An aspartate on a loop between two helices is the landmark of this site on a MarR-family transcriptional regulator from Caulobacter. It offers both a negative charge and backbone hydrogen-bonding groups, next to a largely hydrophobic patch. All structures and outcomes here come from modelling, and none has been checked at the bench.

The target sequence is: MPVAPDRRLIFLLNAGHRRVQRWLEVKMAAKGGLTAAQSGVLFYLSEHDGALIGEAADALDLAPSAMTGLIDRMTKVELVERRADPKDGRAMRLHLTDKGRAAREEAKAGLQGIKAQLTEGFSDDEIDVVARWLASLQTKFPKGDAL

The starting design, a 74-residue minibinder, is: SSGLTEKEIRDYEEAFRKNANYVINEMERLGASEEYLEEKARLFRGLIRAFMEDPSLAEPVTEIFMFYRLLLPL

Computed backbone of the complex, before any changes:
């Protein structure tokens, strides 16, 4: 049924935001696989294979004990492995396994699926317009004056 | 207690504060208003306070911060 779109934008903005936010909260609470921290490590190592544990912890802003525990758990399920640095045998570097690379691709596909669902039915040019309009609201509606 | 040492608790607190600052700064770069940023800052301070009162919350609070970081590129 083609109809003229409803242009009550303030209502649409509020309703849409609440619906998407609620959906994301429910989806993340129903974890059956990778945690958010594990996903963060997979994404980091996919771009920085061979990183030191300390480098990964700093990049993700994780406490050293959190990172150590996270890597230990990921190693047990064969998502990552530690290897000695060939140039400095005292340094241990983190590498994704084949299973870790597959898990990273699944996590990426999941996030890309959310992004695609958000923009489904609209062209890239149309989404660019929406993005510019949404960004402009911060300058069009400044905080109220104190007078 | 969670079995965390005092040093580990301080390390978690520091990491949580760094995460909060990172997320707030990225939201600001994306044009978020001061009111929105203050609301999120209050949320993040509340999470950190909850952890300081109950360090067994280390993992759930870590997951919340990592969740926000995963959402930033979306």
């Amino acid at each position: 049924m083609p109809v003229a779109p409803d242009r009550r934008l303030i209502f649409l903005l509020n309703a849409g935001h609440r619906r998407v936010q609620r959906w994301l909260e429910v989806k993340m609470a129903a974890k059956g696989g990778l945690t958010a921290a594990q996903s963060g490590v997979l994404f980091y190592l996919s771009e920085h294979d061979g990183a030191l544990i300390g480098e990964a912890a700093d990049a993700l802003d994780l406490a050293p004990s959190a990172m150590t525990g996270l890597i230990d758990r990921m190693t047990k399920v064969e998502l990552v492995e530690r290897r000695a640095d060939p140039k400095d045998g005292r340094a241990m570097r983190l590498h994704l396994t084949d299973k870790g690379r597959a898990a990273r691709e699944e996590a990426k596909a999941g996030l890309q699926g959310i992004k695609a669902q958000l923009t489904e039915g609209f062209s890239d040019d149309e989404i660019d317009v929406v993005a510019r309009w949404l960004a402009s609201l911060q300058t069009k509606f400044p905080k109220g004056d104190a007078l | 207690s969670s079995g965390l040492t005092e040093k580990e608790i301080r390390d978690y607190e520091e990491a949580f504060r760094k995460n909060a600052n990172y997320v707030i700064n990225e939201m600001e770069r994306l044009g978020a208003s001061e009111e929105y940023l203050e609301e999120k800052a209050r949320l993040f301070r509340g999470l950190i306070r909850a952890f300081m009162e109950d360090p067994s919350l280390a993992e759930p609070v870590t997951e919340i911060f990592m969740f926000y970081r995963l959402l930033l590129p979306l």

The binder's first helix lies along the target from that aspartate, Asp61, to Ala66, while its third helix crosses the hydrophobic patch. Each round makes substitutions in the template, the best binder so far.

Round 1 makes Leu74Ile at the binder's C-terminus, where the leucine rests on target Leu111. The change is predicted to improve binding. Isoleucine keeps that contact and also reaches target Ile114 and Lys115, so its branching probably suits this surface better. Ile74 enters the template.

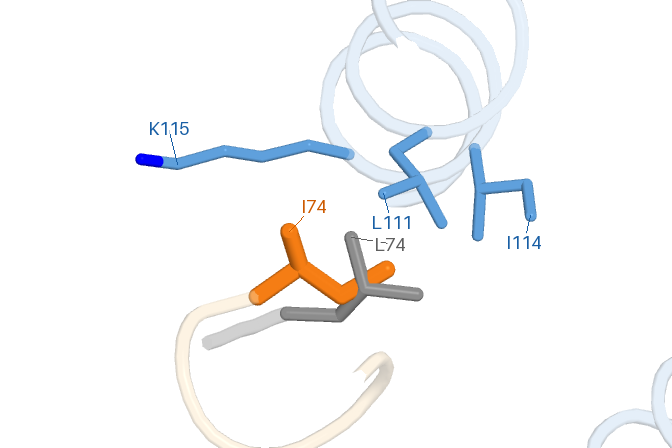
Leu74Ile beside Leu111, Ile114 and Lys115, with the old side chain gray, the new one orange and target residues blue. These views use one predicted model apiece and draw its polar contacts as dashes; only those that persist from model to model count as bonds in the text.

Round 2 pairs Tyr12Ile with the reversal Ile74Leu. The tyrosine covers target Ala63 and Ala66, and the isoleucine has the contacts just described. The variant ranks worse. Ile12 reaches only Ala63 and Leu74 only Leu111, and binder Asp11 and Met66 lose some packing too. Undoing the earlier gain may explain much of this, leaving the tyrosine's share uncertain.

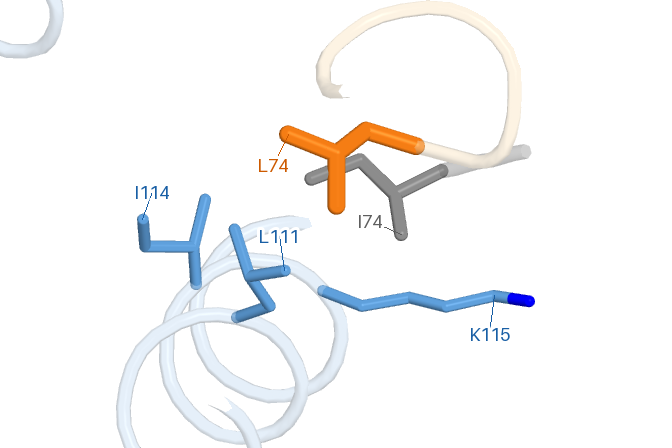
Ile74Leu with target Leu111, Ile114 and Lys115.

Round 3 brings Ala15Phe and Asn19His. The alanine sits against target Leu62 and Ala63, and the asparagine hydrogen-bonds to the Asp61 backbone. This is a far poorer predicted binder, with no reliable placement on the target. A phenyl ring may be too bulky so near the loop, though histidine could also spoil the hydrogen bond.

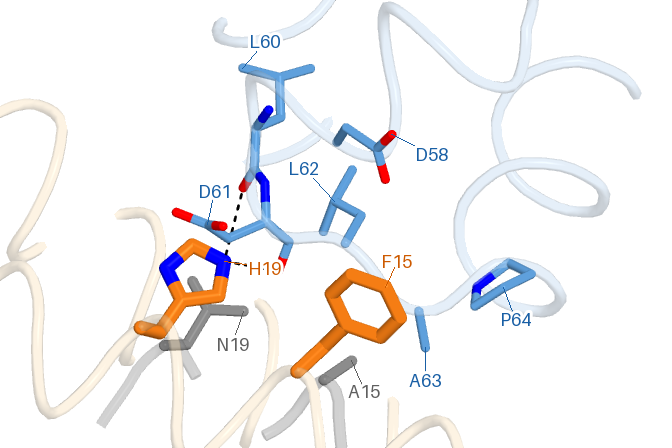
Ala15Phe and Asn19His along target Asp58 and Leu60 through Pro64.

In round 4, Ala15Ser alters the same alanine, and Ile64Arg replaces a third-helix residue with no consistent target contact. The pair comes out ahead in the prediction. Ser15 retains the alanine's packing and adds a hydrogen bond to the target's Asp61 backbone, while Arg64 lies against target Met28. Binder Arg69 also gains a backbone bond to target Leu60. Either substitution could be responsible, and both are carried forward.

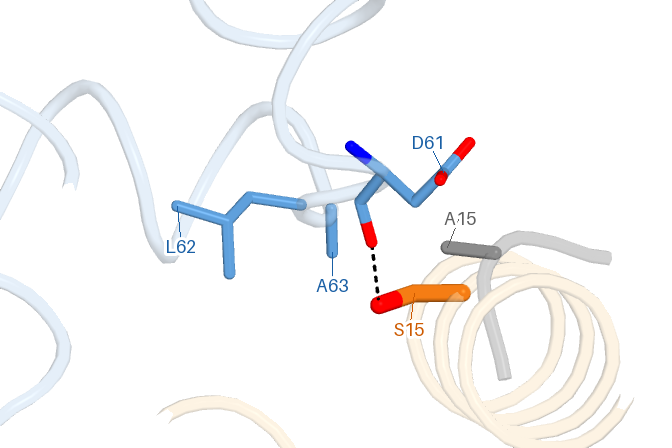
Ala15Ser next to target Asp61, Leu62 and Ala63.

Round 5 combines Glu59Leu, Glu63Arg and Leu70Ser. Glu59 forms a salt bridge with target Arg73, Glu63 hydrogen-bonds to target Thr35 and the backbone of Ala36 and Ala37, and Leu70 nestles among target Ala36, Phe43 and Leu111. The set is predicted to impair binding severely. No dependable pose emerges, plausibly because a charge pair, a hydrogen-bond network and a hydrophobic contact are all disturbed at once.

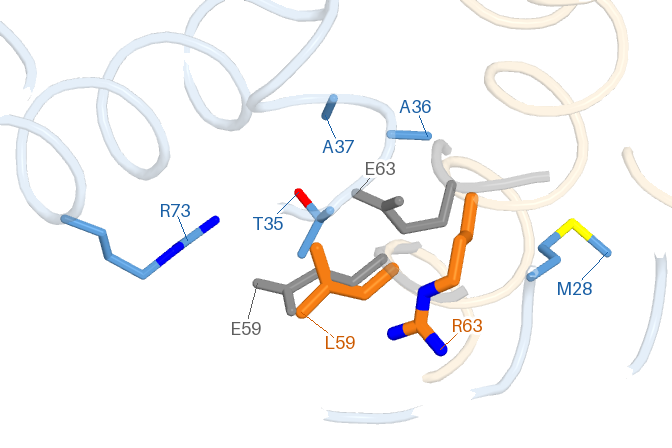
Glu63Arg and Glu59Leu overlaid on the template's pose, with target Met28, Thr35, Ala36, Ala37 and Arg73.

Round 6 introduces Ser15Leu, Glu34Gln and Glu63Asn. Ser15 and Glu63 make the hydrogen bonds already described, and Glu34, on the second helix, pairs with target Lys143. The variant ranks far worse, and its position on the target is unresolved. Leucine may crowd the loop, and both amides give up a charge. Glu63 meets the start of a target helix, where exposed backbone NH groups welcome a carboxylate, so the shorter, neutral asparagine is probably a weak stand-in.

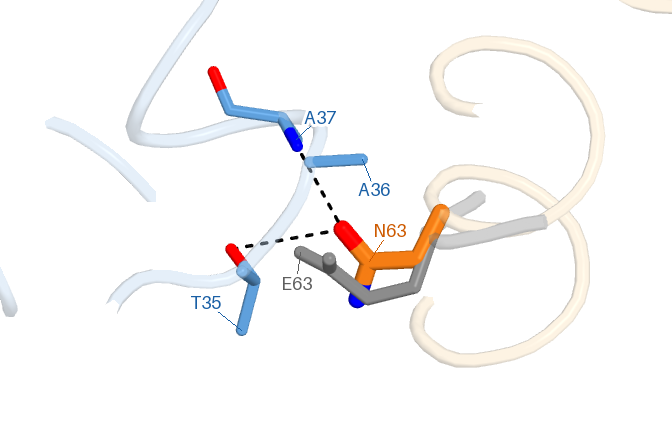
Glu63Asn facing target Thr35, Ala36 and Ala37.

Lys18Arg and Glu63Ile make up round 7. The lysine leans on target Asp61, and the glutamate caps the target helix at Ala36 and Ala37. Together they are predicted to be strongly deleterious, leaving no trustworthy pose. Since arginine preserves the charge while isoleucine's side chain cannot accept hydrogen bonds, Glu63Ile is the likelier cause.

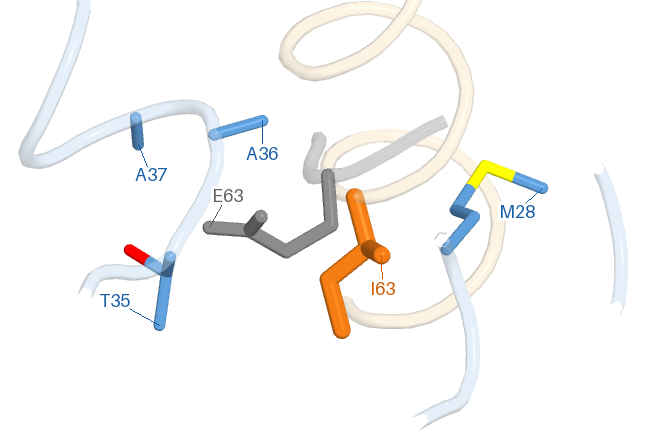
Glu63Ile superimposed on the template's pose, near target Met28, Thr35, Ala36 and Ala37.

Round 8 tries Glu35Ser, Glu59Asn and Thr62Ala. Glu35 and Thr62 only graze target Lys143 and Leu62, respectively, whereas Glu59 has its salt bridge to target Arg73. The design falls far behind in the prediction. Asn59 merely brushes the arginine, the other two positions lose touch, and binder Arg69 lets go of target Leu60. The missing salt bridge is the most obvious suspect.

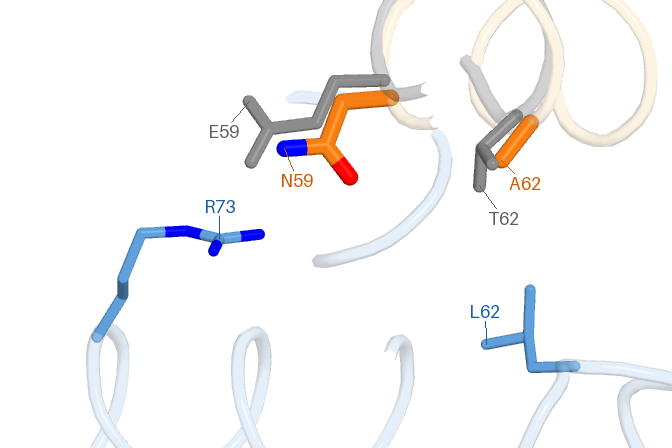
Glu59Asn and Thr62Ala with target Leu62 and Arg73.

Round 9 applies Glu59Ser and Leu70Ala to the partner of target Arg73 and the leucine lying against target Ala36, Phe43 and Leu111. The result is a much poorer predicted binder. Neither small side chain holds a contact, and binder Arg64 leaves target Met28. A new bond from binder Tyr12 to the target's Ala66 backbone apparently cannot offset the lost charge pair and packing.

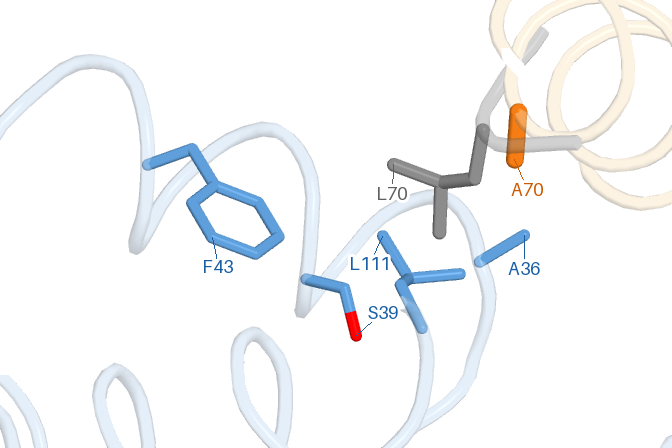
Leu70Ala amid target Ala36, Ser39, Phe43 and Leu111.

Round 10 consists of Ser33Glu, Arg64His and Arg69Ser. The Ser33 backbone bonds to target Gln138, and Arg64 rests on target Met28. Arg69 forms a salt bridge with target Asp61 and hydrogen-bonds to the backbone of Ala59 and Leu60. This combination ranks far worse. His64 still meets Met28, but Glu33 and Ser69 make no lasting contact. Losing Arg69, which engages both charge and backbone, probably costs most.

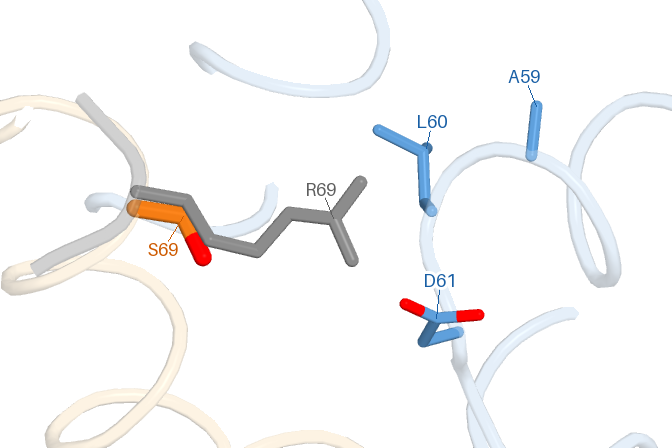
Arg69Ser opposite target Ala59, Leu60 and Asp61.

In round 11 the substitutions are Asp11Arg, Glu34His and Leu70Lys, replacing residues that touch target Pro64, Lys143 and the Phe43 patch, respectively. They are predicted to impair binding greatly, and the model cannot settle on a pose. Placing lysine's charge among hydrophobic groups is likely to be costly, although the other changes may contribute.

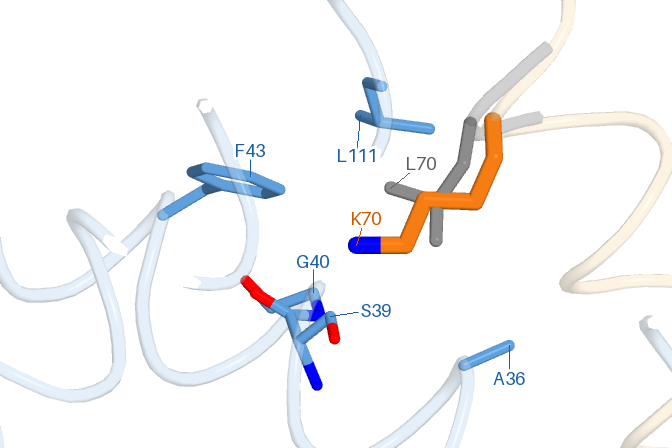
Leu70Lys laid onto the template's pose, with target Ala36, Ser39, Gly40, Phe43 and Leu111.

Round 12 makes Arg10Glu, Val61Ile and Pro73Met, all at binder positions without a stable target contact. The trio is predicted to be beneficial. Glu10 and Ile61 stay off the target, but Met73 packs against target Phe43 and Leu111. Binder Arg64 also gains a salt bridge to target Glu25, and Leu70 regains contact with target Ser39. Methionine's added hydrophobic coverage is the natural explanation, though it is not tested alone. All three join the template.

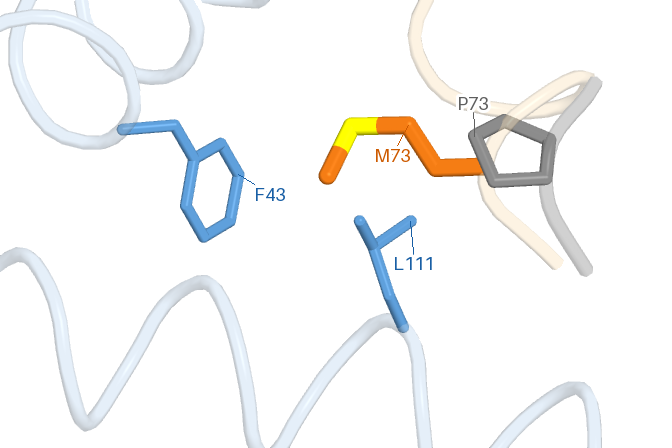
Pro73Met alongside target Phe43 and Leu111.

Round 13 brings Glu8Arg, Ser15Asp and Phe67Glu. Glu8 touches target Ser65, Ser15 bonds to the target's Asp61 backbone, and Phe67 covers target Leu24, Met28 and Ala36. The variant comes out far behind in the prediction, without a credible pose. Asp15 would put a negative charge near the target's aspartate, and Glu67 would put one on a greasy surface; either might be enough.

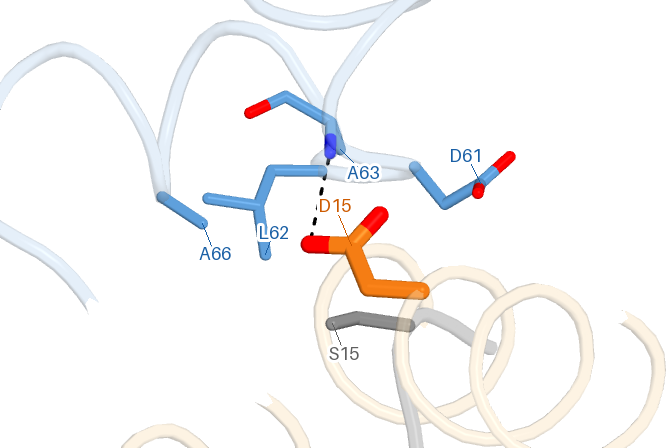
Ser15Asp near target Asp61, Leu62, Ala63 and Ala66.

Round 14 combines Asn19Ile, Glu34Leu and Phe67Ile, at residues that engage the target's Asp61 backbone, Lys143 and the Leu24 and Met28 surface, respectively. It ranks worse. Ile19 touches Asp61 without a hydrogen bond, Leu34 loses the salt bridge, and Ile67 keeps Met28 and Ala36 but trades Leu24 for target Glu25. Binder Arg64 also loses its bridge to Glu25, so several losses probably add up.

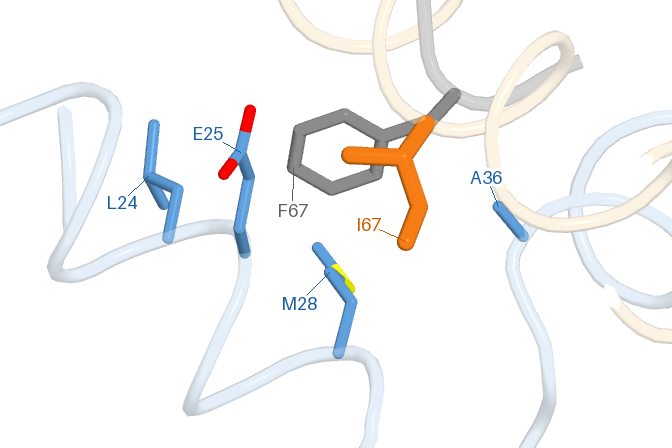
Phe67Ile against target Leu24, Glu25, Met28 and Ala36.

Tyr12Leu and Leu71Val follow in round 15. The tyrosine spans target Ala63 and Ala66, and the leucine contacts target Leu24. The pair is predicted to be deleterious. Leu12 misses Ala66, as isoleucine did, Val71 hardly reaches Leu24, and binder Leu70 and Met73 slip off target Leu111. Both replacements seem too short to preserve the packing.

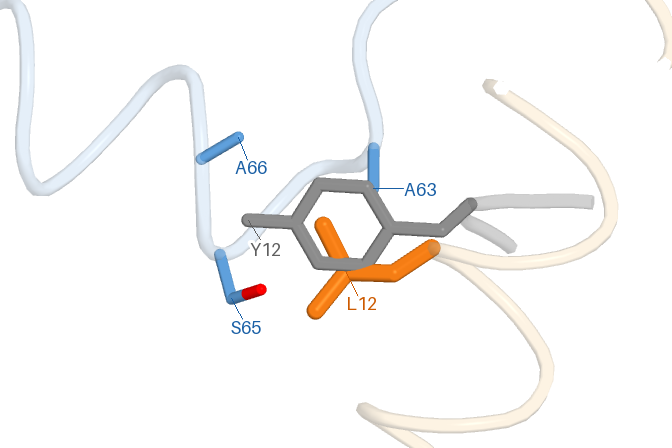
Tyr12Leu beside target Ala63, Ser65 and Ala66.

Round 16 makes Arg69Gln alone, changing the residue that grips target Ala59, Leu60 and Asp61. This is a far poorer predicted binder. Glutamine only skims Leu60, with neither the salt bridge nor the backbone bonds. Polarity alone thus appears insufficient, and the position seems to need arginine's reach and charged guanidinium group.

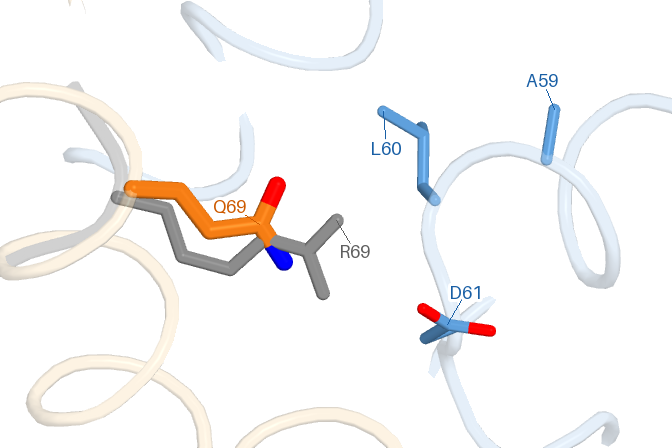
Arg69Gln with target Ala59, Leu60 and Asp61.

Round 17 pairs Asn19Asp with Glu63Lys. The asparagine bonds to the target's Asp61 backbone, and the glutamate to that of Ala36 and Ala37. The design ranks far worse and cannot be placed with confidence. Both changes look electrostatically unfavorable, setting an acid beside Asp61 and a positive charge against backbone NH groups.

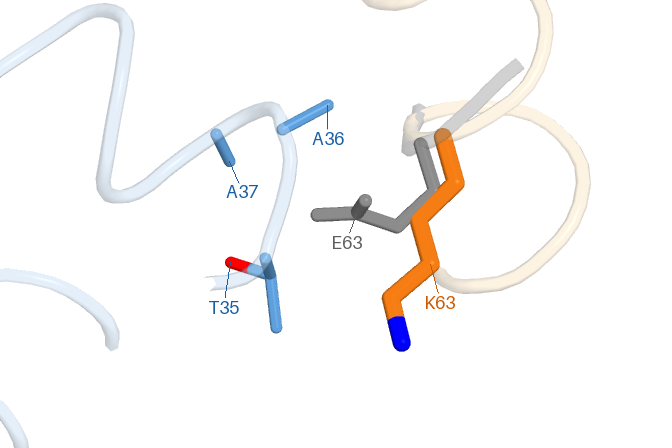
Glu63Lys overlaid on the template's pose at target Thr35, Ala36 and Ala37.

Round 18 introduces Asp11Phe, Asn19Arg and Leu70Phe. The original residues meet target Pro64, the Asp61 backbone, and the pocket lined by Ala36, Ser39, Phe43 and Leu111, respectively. The set is predicted to impair binding drastically, and no convincing pose results. All three replacements are larger, so crowding is plausible, but its source cannot be located.

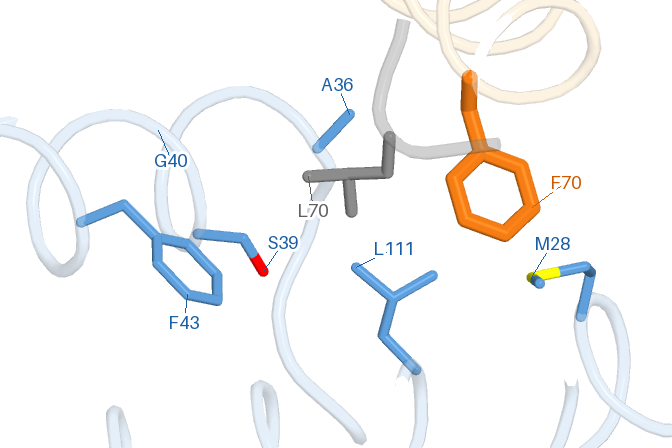
Leu70Phe among target Met28, Ala36, Ser39, Gly40, Phe43 and Leu111.

Round 19 makes only Leu70Val, at the leucine occupying that same pocket. It comes out behind in the prediction. Valine keeps target Ala36 and Leu111 and picks up Met28, but loses Ser39 and Phe43, while binder Arg64 drops its salt bridge. Being hydrophobic is apparently not enough without leucine's length and shape.

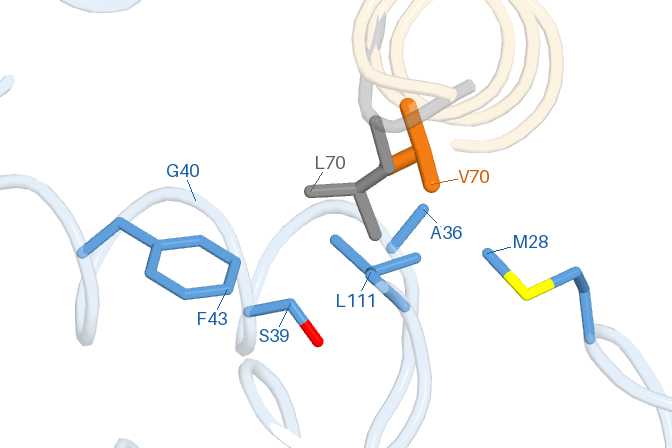
Leu70Val with target Met28, Ala36, Ser39, Gly40, Phe43 and Leu111.

The best design overall is the template from round 12, carrying Arg10Glu, Ala15Ser, Val61Ile, Ile64Arg, Pro73Met and Leu74Ile. It is a far better predicted binder than the starting design, and its interface is modelled with confidence.

Its sequence is: SSGLTEKEIEDYEESFRKNANYVINEMERLGASEEYLEEKARLFRGLIRAFMEDPSLAEPITERFMFYRLLLMI

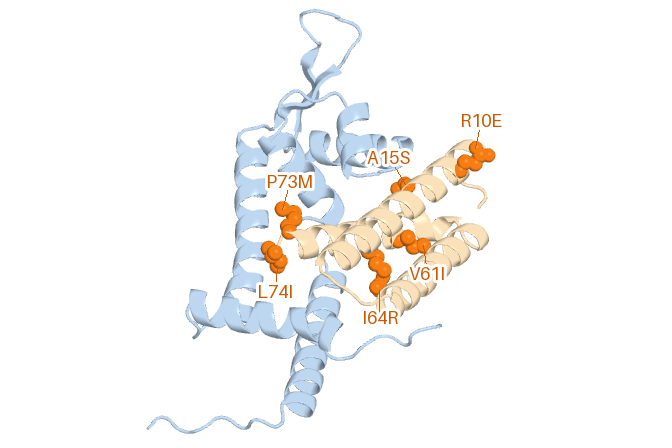
The final complex, with the target pale blue, the binder pale orange and side chains that differ from the start as orange spheres.

For this target, the predictions favor a third helix that combines well-placed charges with fitted hydrophobic side chains. Binder Arg69 should engage target Asp61 and the adjoining backbone, Glu63 should cap the target helix at Ala36 and Ala37, and Glu59 should pair with target Arg73. Of these, only Arg69 is tested in isolation, but every variant replacing either glutamate ranks far worse. Binder Leu70 suits the pocket beside target Phe43, Phe67 and Leu71 cover target Leu24, and Met73 and Ile74 extend the packing around target Leu111. Arg64 adds contacts with target Glu25 and Met28.

On the first helix, the models prefer a small residue such as serine at position 15 and asparagine at 19, both bonding to the target's Asp61 backbone, with tyrosine at 12 spanning target Ala63 and Ala66. This evidence comes from combined substitutions and is less certain. The predictions argue against bulk or negative charge close to that loop, charges within the hydrophobic patch, shortening the residues that fill it, and neutralizing or reversing the charges at binder positions 59, 63 and 69.